Client: The target is a DinB superfamily protein from Phycisphaerae.

Target sequence: MTTKDLLKHNINQAHFIANAYLKDLSDSDLLTRPAPGANHIAWQLGHLIASERQMIEAIGCRMPELPAGFVEKHSKETAASNGPAGFATKSEYLALFARMHEATLRAIDATADADMDRPGPESMRAYAPTVGAIFAMIATHEVMHAGQFAVLRRKLGKPVVI

Starting minibinder: MSDDEEDFARFLRRFSRFVKAQYRAANPGSSDAEAERYAEKFFDFSGVDFEYMKRLVRRLRRR

Here is the predicted structure of the unmutated complex.
């Protein structure tokens, strides 16, 4: 098993889990918070999409464009918003999430094994010191938010899924 | 604390422990303080207020 195969395995697993937890949620469920001080799922999805794009572009790989204003709509300033204004539909989030996921897999394939040890972007080095660590962070970050989706699922009484 | 807050706090505690353990494994000889700073940066990046997280986790019963 190569380094690339392992990175892709972990990113595919995280993406599968996140999508499995979202499958039976409605648009209104996405505006529900797992806990009072937590971000609602719509914000978390937009943040996941924007941050994946940001991290992969920061290591020199091209990523799909986002709708105008998308990054700003999923910022600290919008995190307290409880209404649907400024947030996308579930279908729109899932389409963007899939496009980012597929582009990340292509970025892994385009990165030589020796380049995985190159320093990460200076602004991100505190949590991702190398190019390979950026790819690993994609998976860990998705799992972190998938855990919050699981908390919301329990709050809403949804069935247990893996 | 509410059931929802408790469930969220249990998740945050487990994930914080995981992130710190991962850091310590990758950085033999690192200190608890270094692992804590790493976790803080990770949660800040993820949009979770680290002070809020610490406050909730402290409210969980020990052991």
């Amino acid at each position: 098993m190569t380094t690339k195969d392992l990175l892709k395995h972990n990113i595919n697993q995280a993406h599968f889990i996140a999508n499995a937890y979202l499958k039976d949620l409605s648009d209104s469920d996405l505006l529900t918070r797992p806990a009072p001080g937590a971000n609602h799922i719509a914000w978390q999805l937009g943040h996941l999409i924007a941050s994946e794009r940001q991290m992969i572009e920061a290591i020199g790989c091209r990523m799909p464009e986002l709708p105008a204003g998308f990054v700003e709509k999923h910022s600290k300033e919008t995190a307290a918003s409880n209404g649907p204004a400024g947030f996308a539909t579930k279908s729109e989030y899932l389409a963007l999430f899939a496009r980012m996921h597929e582009a990340t897999l292509r970025a892994i394939d385009a990165t030589a094994d020796a380049d995985m040890d190159r320093p990460g972007p200076e602004s991100m080095r505190a949590y991702a010191p190398t190019v390979g660590a950026i790819f690993a962070m994609i998976a860990t970050h998705e799992v972190m938010h998938a855990g919050q989706f699981a908390v919301l699922r329990r709050k809403l009484g949804k069935p247990v899924v893996i | 604390m509410s059931d929802d807050e408790e469930d969220f706090a249990r998740f945050l505690r487990r994930f914080s422990r995981f992130v710190k353990a991962q850091y310590r494994a990758a950085n033999p000889g690192s200190s608890d303080a270094e692992a804590e700073r790493y976790a803080e940066k990770f949660f800040d990046f993820s949009g979770v207020d680290f002070e809020y997280m610490k406050r909730l986790v402290r409210r969980l019963r020990r052991r």

Consultant: All structures and binding effects here are computed estimates, and only experiments could confirm them.

Client: The first round mutates the binder with K20Q+V57I, in helices 1 and 3, where neither residue steadily contacts the target. Is that stronger or weaker than the start?

Consultant: Neither; predicted binding is equivalent. Both positions remain off the interface, which probably explains it. The start stays as the working design.

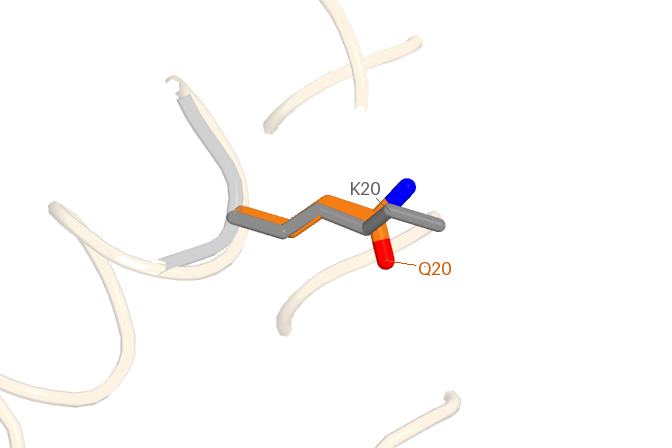
Binder mutation K20Q, with no target residue near enough to draw; close-ups show old side chains gray, new ones orange and target residues blue. Only one of the repeated predictions is pictured each time, with dashes for its possible hydrogen bonds; some don't hold up in repeat predictions, and the text doesn't count them.

Client: F8 lies against target A35, A38, Q148 and V151. S46 and V48 touch target M144, and S46 also hydrogen-bonds to the target's H145 backbone-wise. Briefly, F8Y+S46G+V48I and binding?

Consultant: Predicted to improve, making this the working design. Y8 keeps the ring contacts and hydrogen-bonds to target Q148, I48 still meets M144, and G46 only skims the target's histidines. Added bonding or reduced crowding could help, but no mutation is isolated.

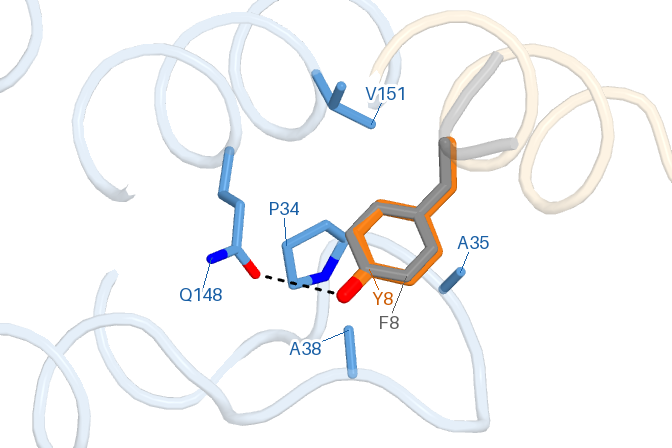
F8Y beside target P34, A35, A38, Q148 and V151.

Client: E5 touches target P36, and Y38, in helix 2, touches target Y127. Can E5N+Y38W out-bind the working design?

Consultant: No, it is predicted to fall far short. Both contacts persist, but binder D4 loses its salt bridge to target K155. Removing a neighboring negative charge may contribute, as may the bulkier tryptophan.

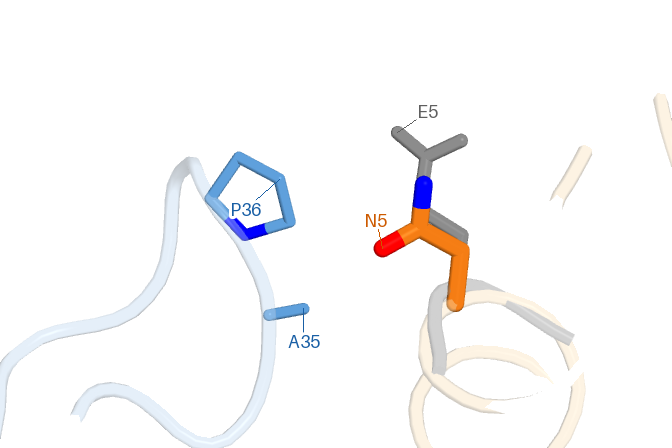
E5N beside target A35 and P36.

Client: Loop residue G47 makes a backbone hydrogen bond with target N39, and Y52 bonds to the backbone of target G37. Is G47N+Y52F stronger or weaker?

Consultant: Computationally equivalent, so the working design stays. N47 adds bonding to target N39 and touches W43, while the hydrogen bonds from binder positions 52 and 8 disappear. Gains and losses may cancel.

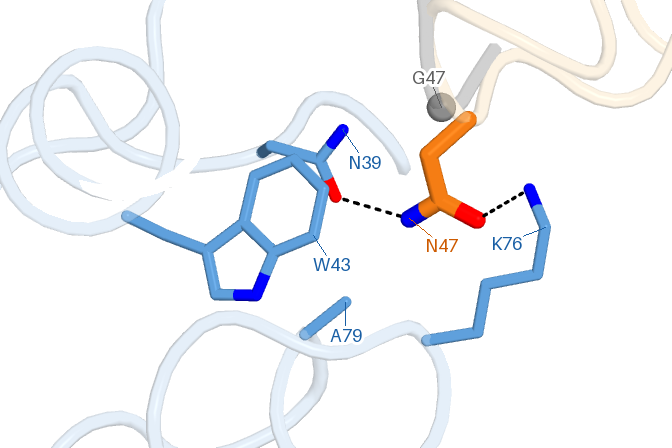
G47N among target N39, W43, K76 and A79.

Client: D4 pairs with target K155, G46 skims the histidines, and Y52 bonds to target G37. What does D4A+G46D+Y52W do to binding?

Consultant: It greatly impairs predicted binding. D46 hydrogen-bonds to target H47, H141 and H145, but the K155 salt bridge and G37 bond vanish, and binder F45 leaves target M137. Burying an acid may cost more than its bonds repay.

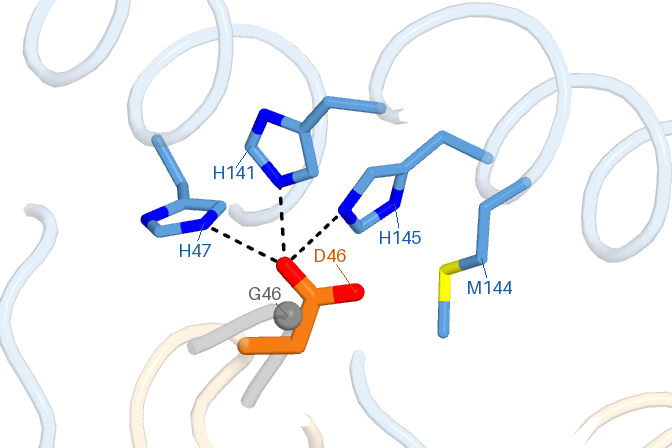
G46D among target H47, H141, M144 and H145.

Client: F15 touches target V143 and M144, while F45 nestles among target M55, Y127, M137 and H141. Can changing both, plus that salt-bridging D4, in D4Y+F15H+F45I beat the working design?

Consultant: No, the prediction is far worse, with no reliable binding arrangement to inspect. Losing a charge and two hydrophobic rings together may remove too much support.

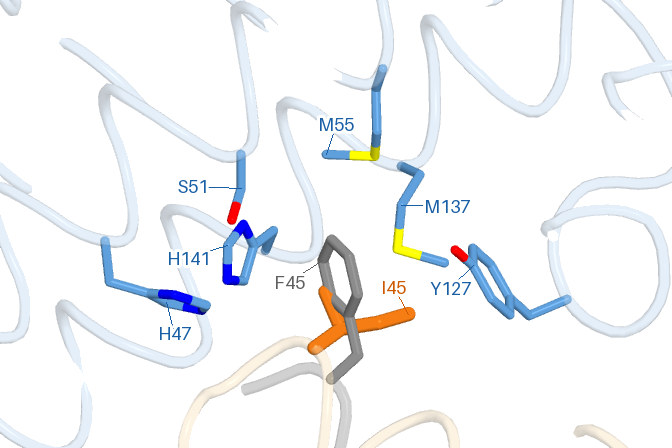
F45I with target H47, S51, M55, Y127, M137 and H141.

Client: D4W+E5W replaces the acids contacting target K155 and P36. Stronger or weaker?

Consultant: Much weaker, as modelled. W4 touches target K155 but cannot form a salt bridge, and W5 only grazes A35 and P36. Bulk seems a poor substitute for charge here.

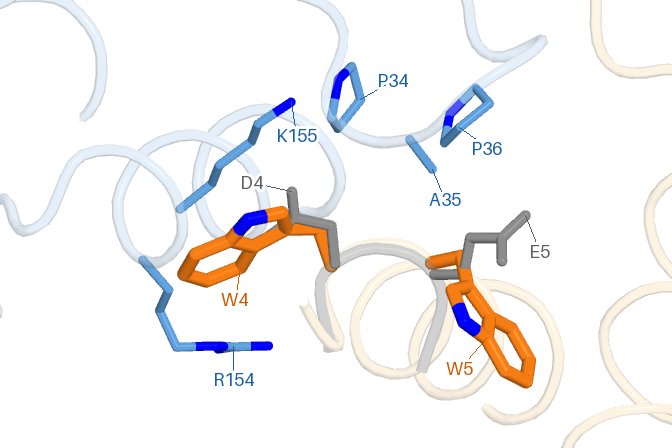
D4W+E5W near target P34, A35, P36, R154 and K155.

Client: E5 meets target P36, F15 meets V143 and M144, and F42 covers the target's M137, T140 and M144. How does E5Y+F15L+F42M affect binding?

Consultant: The predicted loss is large. Y5 keeps target P36 and L15 keeps M144, but M42 shifts toward Y127, and binder F11 and F43 also leave M144. Thinner hydrophobic cover or the missing acid could be responsible.

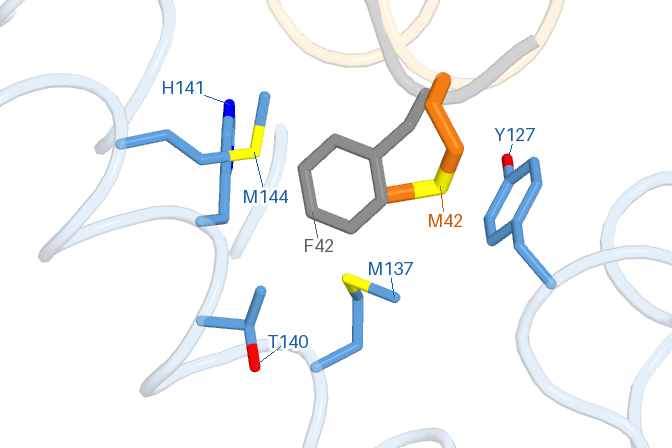
F42M among target Y127, M137, T140, H141 and M144.

Client: Neither D3 nor M53 has a steady target contact. Can D3R+M53A outdo the working design?

Consultant: Yes, by prediction, and it becomes the working design. Neither new residue engages the target, and binder Y52 loses its hydrogen bond, so the contacts don't explain the gain.

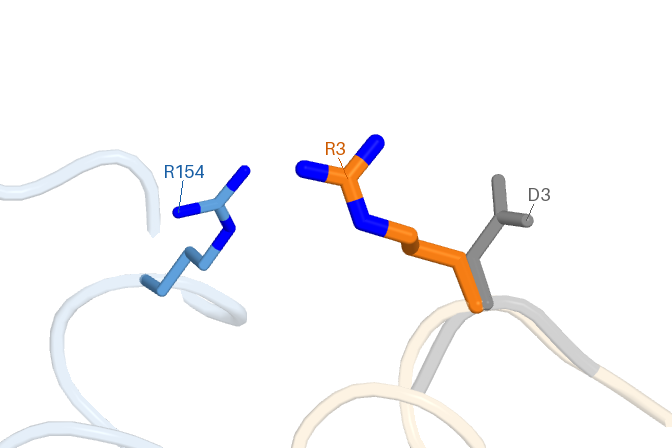
D3R near target R154.

Client: Q22 grazes target T140, and K41 touches target A126. Is Q22L+K41R stronger or weaker?

Consultant: Neither, in the predictions, so it is not kept. L22 remains marginal, and R41 additionally reaches target Y127. These positions seem peripheral.

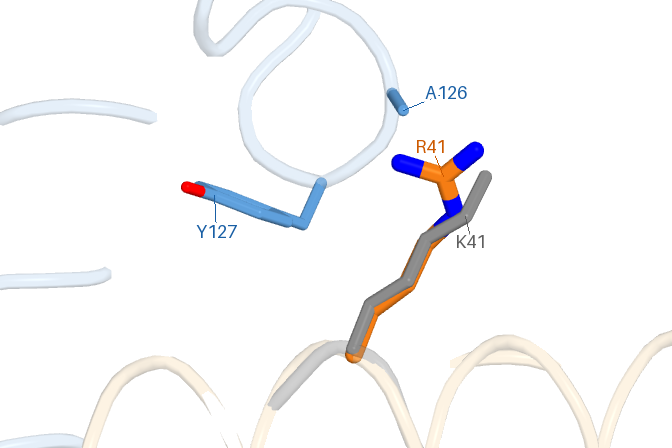
K41R beside target A126 and Y127.

Client: D7 forms a salt bridge with target R154, Y8 lies against target A35, A38 and Q148, and I48 touches target M144. Briefly, D7Q+Y8F+I48M?

Consultant: Predicted binding suffers. Q7 hydrogen-bonds to target R154 without pairing charges, and flexible M48 only brushes M144. F8 retains the ring contacts, so the other mutations are plausible causes, though unproven.

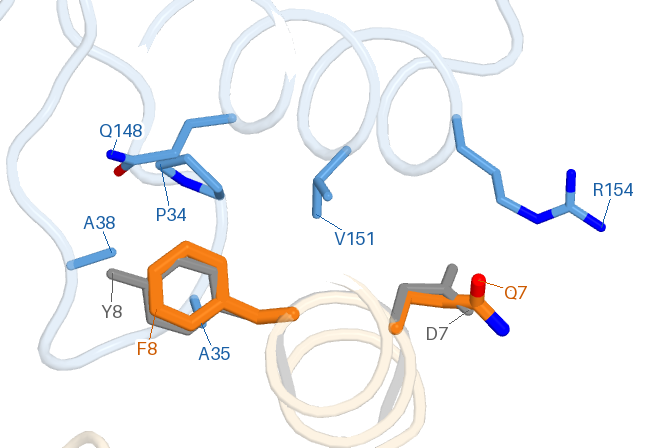
Y8F and D7Q near target P34, A35, A38, Q148, V151 and R154.

Client: Can Y8Q+G47Y come out ahead, replacing that ring and the glycine bonded to target N39?

Consultant: No, it falls far behind computationally. Q8 bonds to target Q148 but loses A38. Y47 reaches target W43, H47 and K76 but gives up the N39 bond. The site probably prefers a ring at 8, and tyrosine may distort the loop.

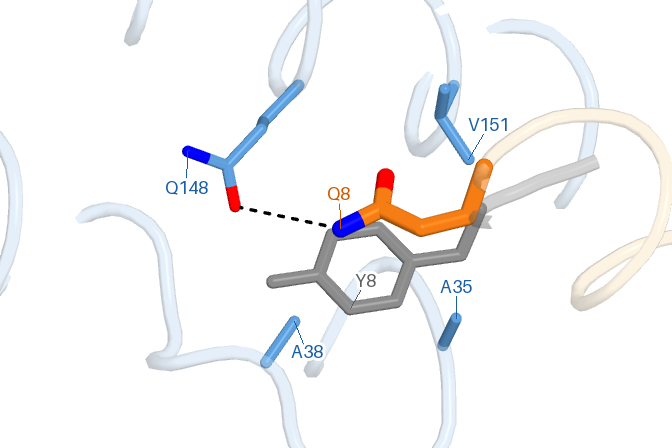
Y8Q beside target A35, A38, Q148 and V151.

Client: F18 grazes target T140, F43 touches target M144, and Y8 sits by target A38. Is Y8T+F18L+F43V stronger or weaker?

Consultant: Far weaker in the predictions, which find no dependable placement for the binder. Shrinking three aromatics could undermine both the interface and the binder's core.

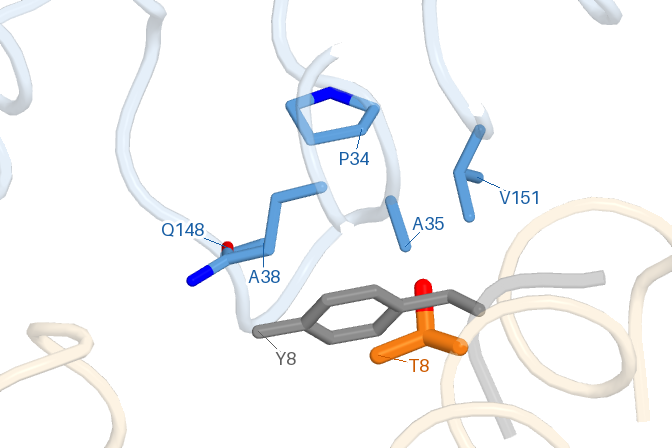
Y8T with target P34, A35, A38, Q148 and V151.

Client: R3 has no steady target partner, and Y52 rests on target G37. What about R3D+Y52A and binding?

Consultant: No appreciable predicted effect; the working design stands. Neither D3 nor A52 holds a target contact. Y52 looks dispensable, and R3 may not explain the earlier gain, unless these mutations offset each other.

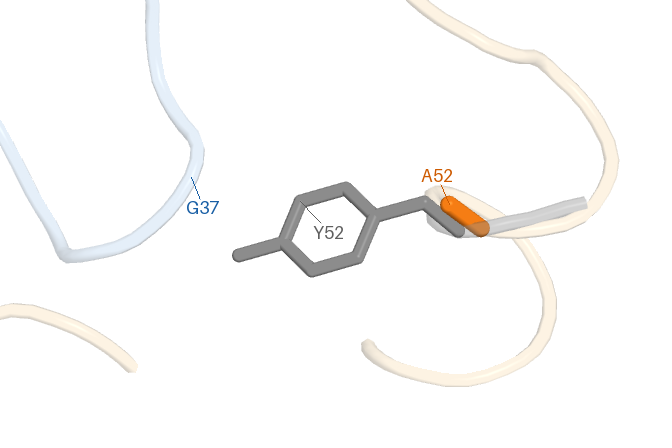
Y52A near target G37.

Client: K41 touches target A126, F42 covers target M137, T140 and M144, and F43 also meets M144. Can K41H+F42L+F43M beat the working design?

Consultant: No, it is a predicted tie and is set aside. H41 loses contact, L42 meets target Y127 and M137, and M43 just skims M144, while binder G46 gains a backbone bond to target H145. Sizeable nonaromatic hydrophobes apparently suffice at 42 and 43.

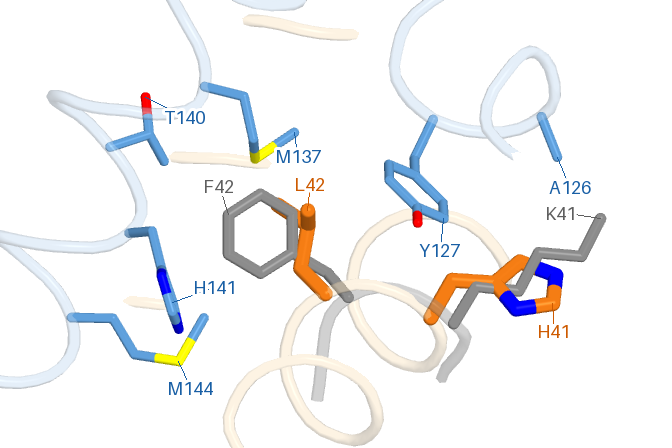
F42L and K41H near target A126, Y127, M137, T140, H141 and M144.

Client: F45 sits among target M55, Y127, M137 and H141, with I48 on target M144. Is F45M+I48L stronger or weaker?

Consultant: Weaker, as computed. L48 keeps target M144, and M45 keeps the backbone bond to target H47 but loses Y127. A flat ring may fill this pocket better.

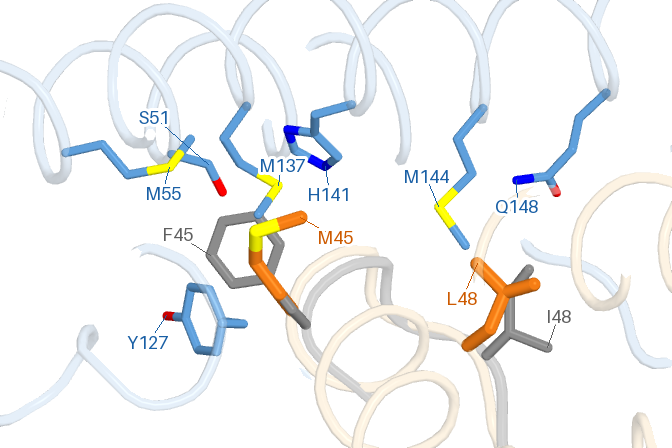
F45M and I48L near target S51, M55, Y127, M137, H141, M144 and Q148.

Client: E5 touches target P36, and G46 skims the target's histidines. How does E5R+G46Q affect binding?

Consultant: It sharply impairs modelled binding. R5 keeps target P36 and Q46 bonds to Q148, but binder Y8 loses Q148 and F11 loses M144. Glutamine may crowd its neighbors, and arginine may be unwelcome near target R154 and K155.

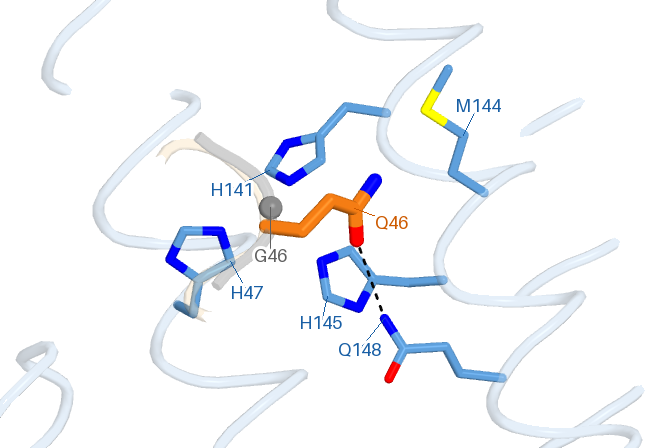
G46Q among target H47, H141, M144, H145 and Q148.

Client: D44 pairs with target K76, F42 covers target M137, T140 and M144, and F45 occupies the neighboring pocket. Can F42M+D44E+F45W out-bind the working design?

Consultant: No, it is predicted to fall short. W45 preserves the pocket contacts, but M42 retains only target M137 and E44 loses the salt bridge. The longer acid may be misplaced, or tryptophan too bulky.

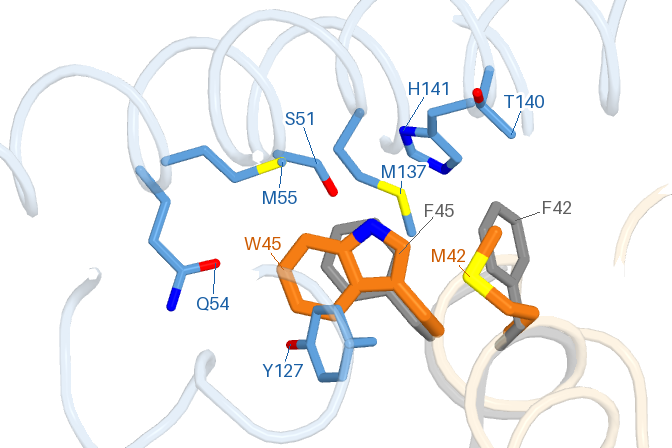
F45W and F42M near target S51, Q54, M55, Y127, M137, T140 and H141.

Client: Which design is best overall, and what does this target want?

Consultant: The best predicted binder carries D3R+F8Y+S46G+V48I+M53A: MSRDEEDYARFLRRFSRFVKAQYRAANPGSSDAEAERYAEKFFDFGGIDFEYAKRLVRRLRRR

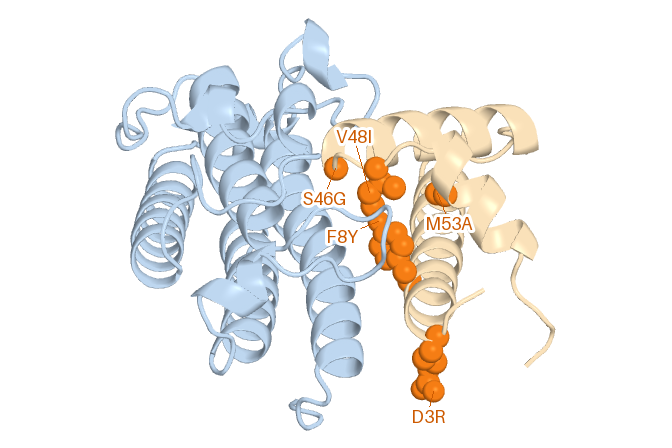
The final complex, with the target pale blue, the binder pale orange and side chains differing from the start as orange spheres.

Consultant: The predictions favor a hydrophobic center, with binder F11, F15, F42, F43 and I48 around target M144, although leucine at 42 with methionine at 43 is tolerated. They favor an aromatic at binder position 8, against target A35, A38 and Q148, and phenylalanine at 45, among target M55, Y127, M137 and H141.

Around that center, they favor acids: binder D4, D7 and D44 opposite target K155, R154 and K76, plus E5 beside target P36. Binder position 46 does best small, and 47 as glycine or asparagine, preserving the backbone bond to target N39. Binder positions 20, 22, 41, 52 and 57 appear permissive.

Avoid removing the helix 1 acids, stripping several aromatics from that helix, or adding bulk at 46, even for extra hydrogen bonds. Since mutations always came in groups, these single-position preferences remain inferences.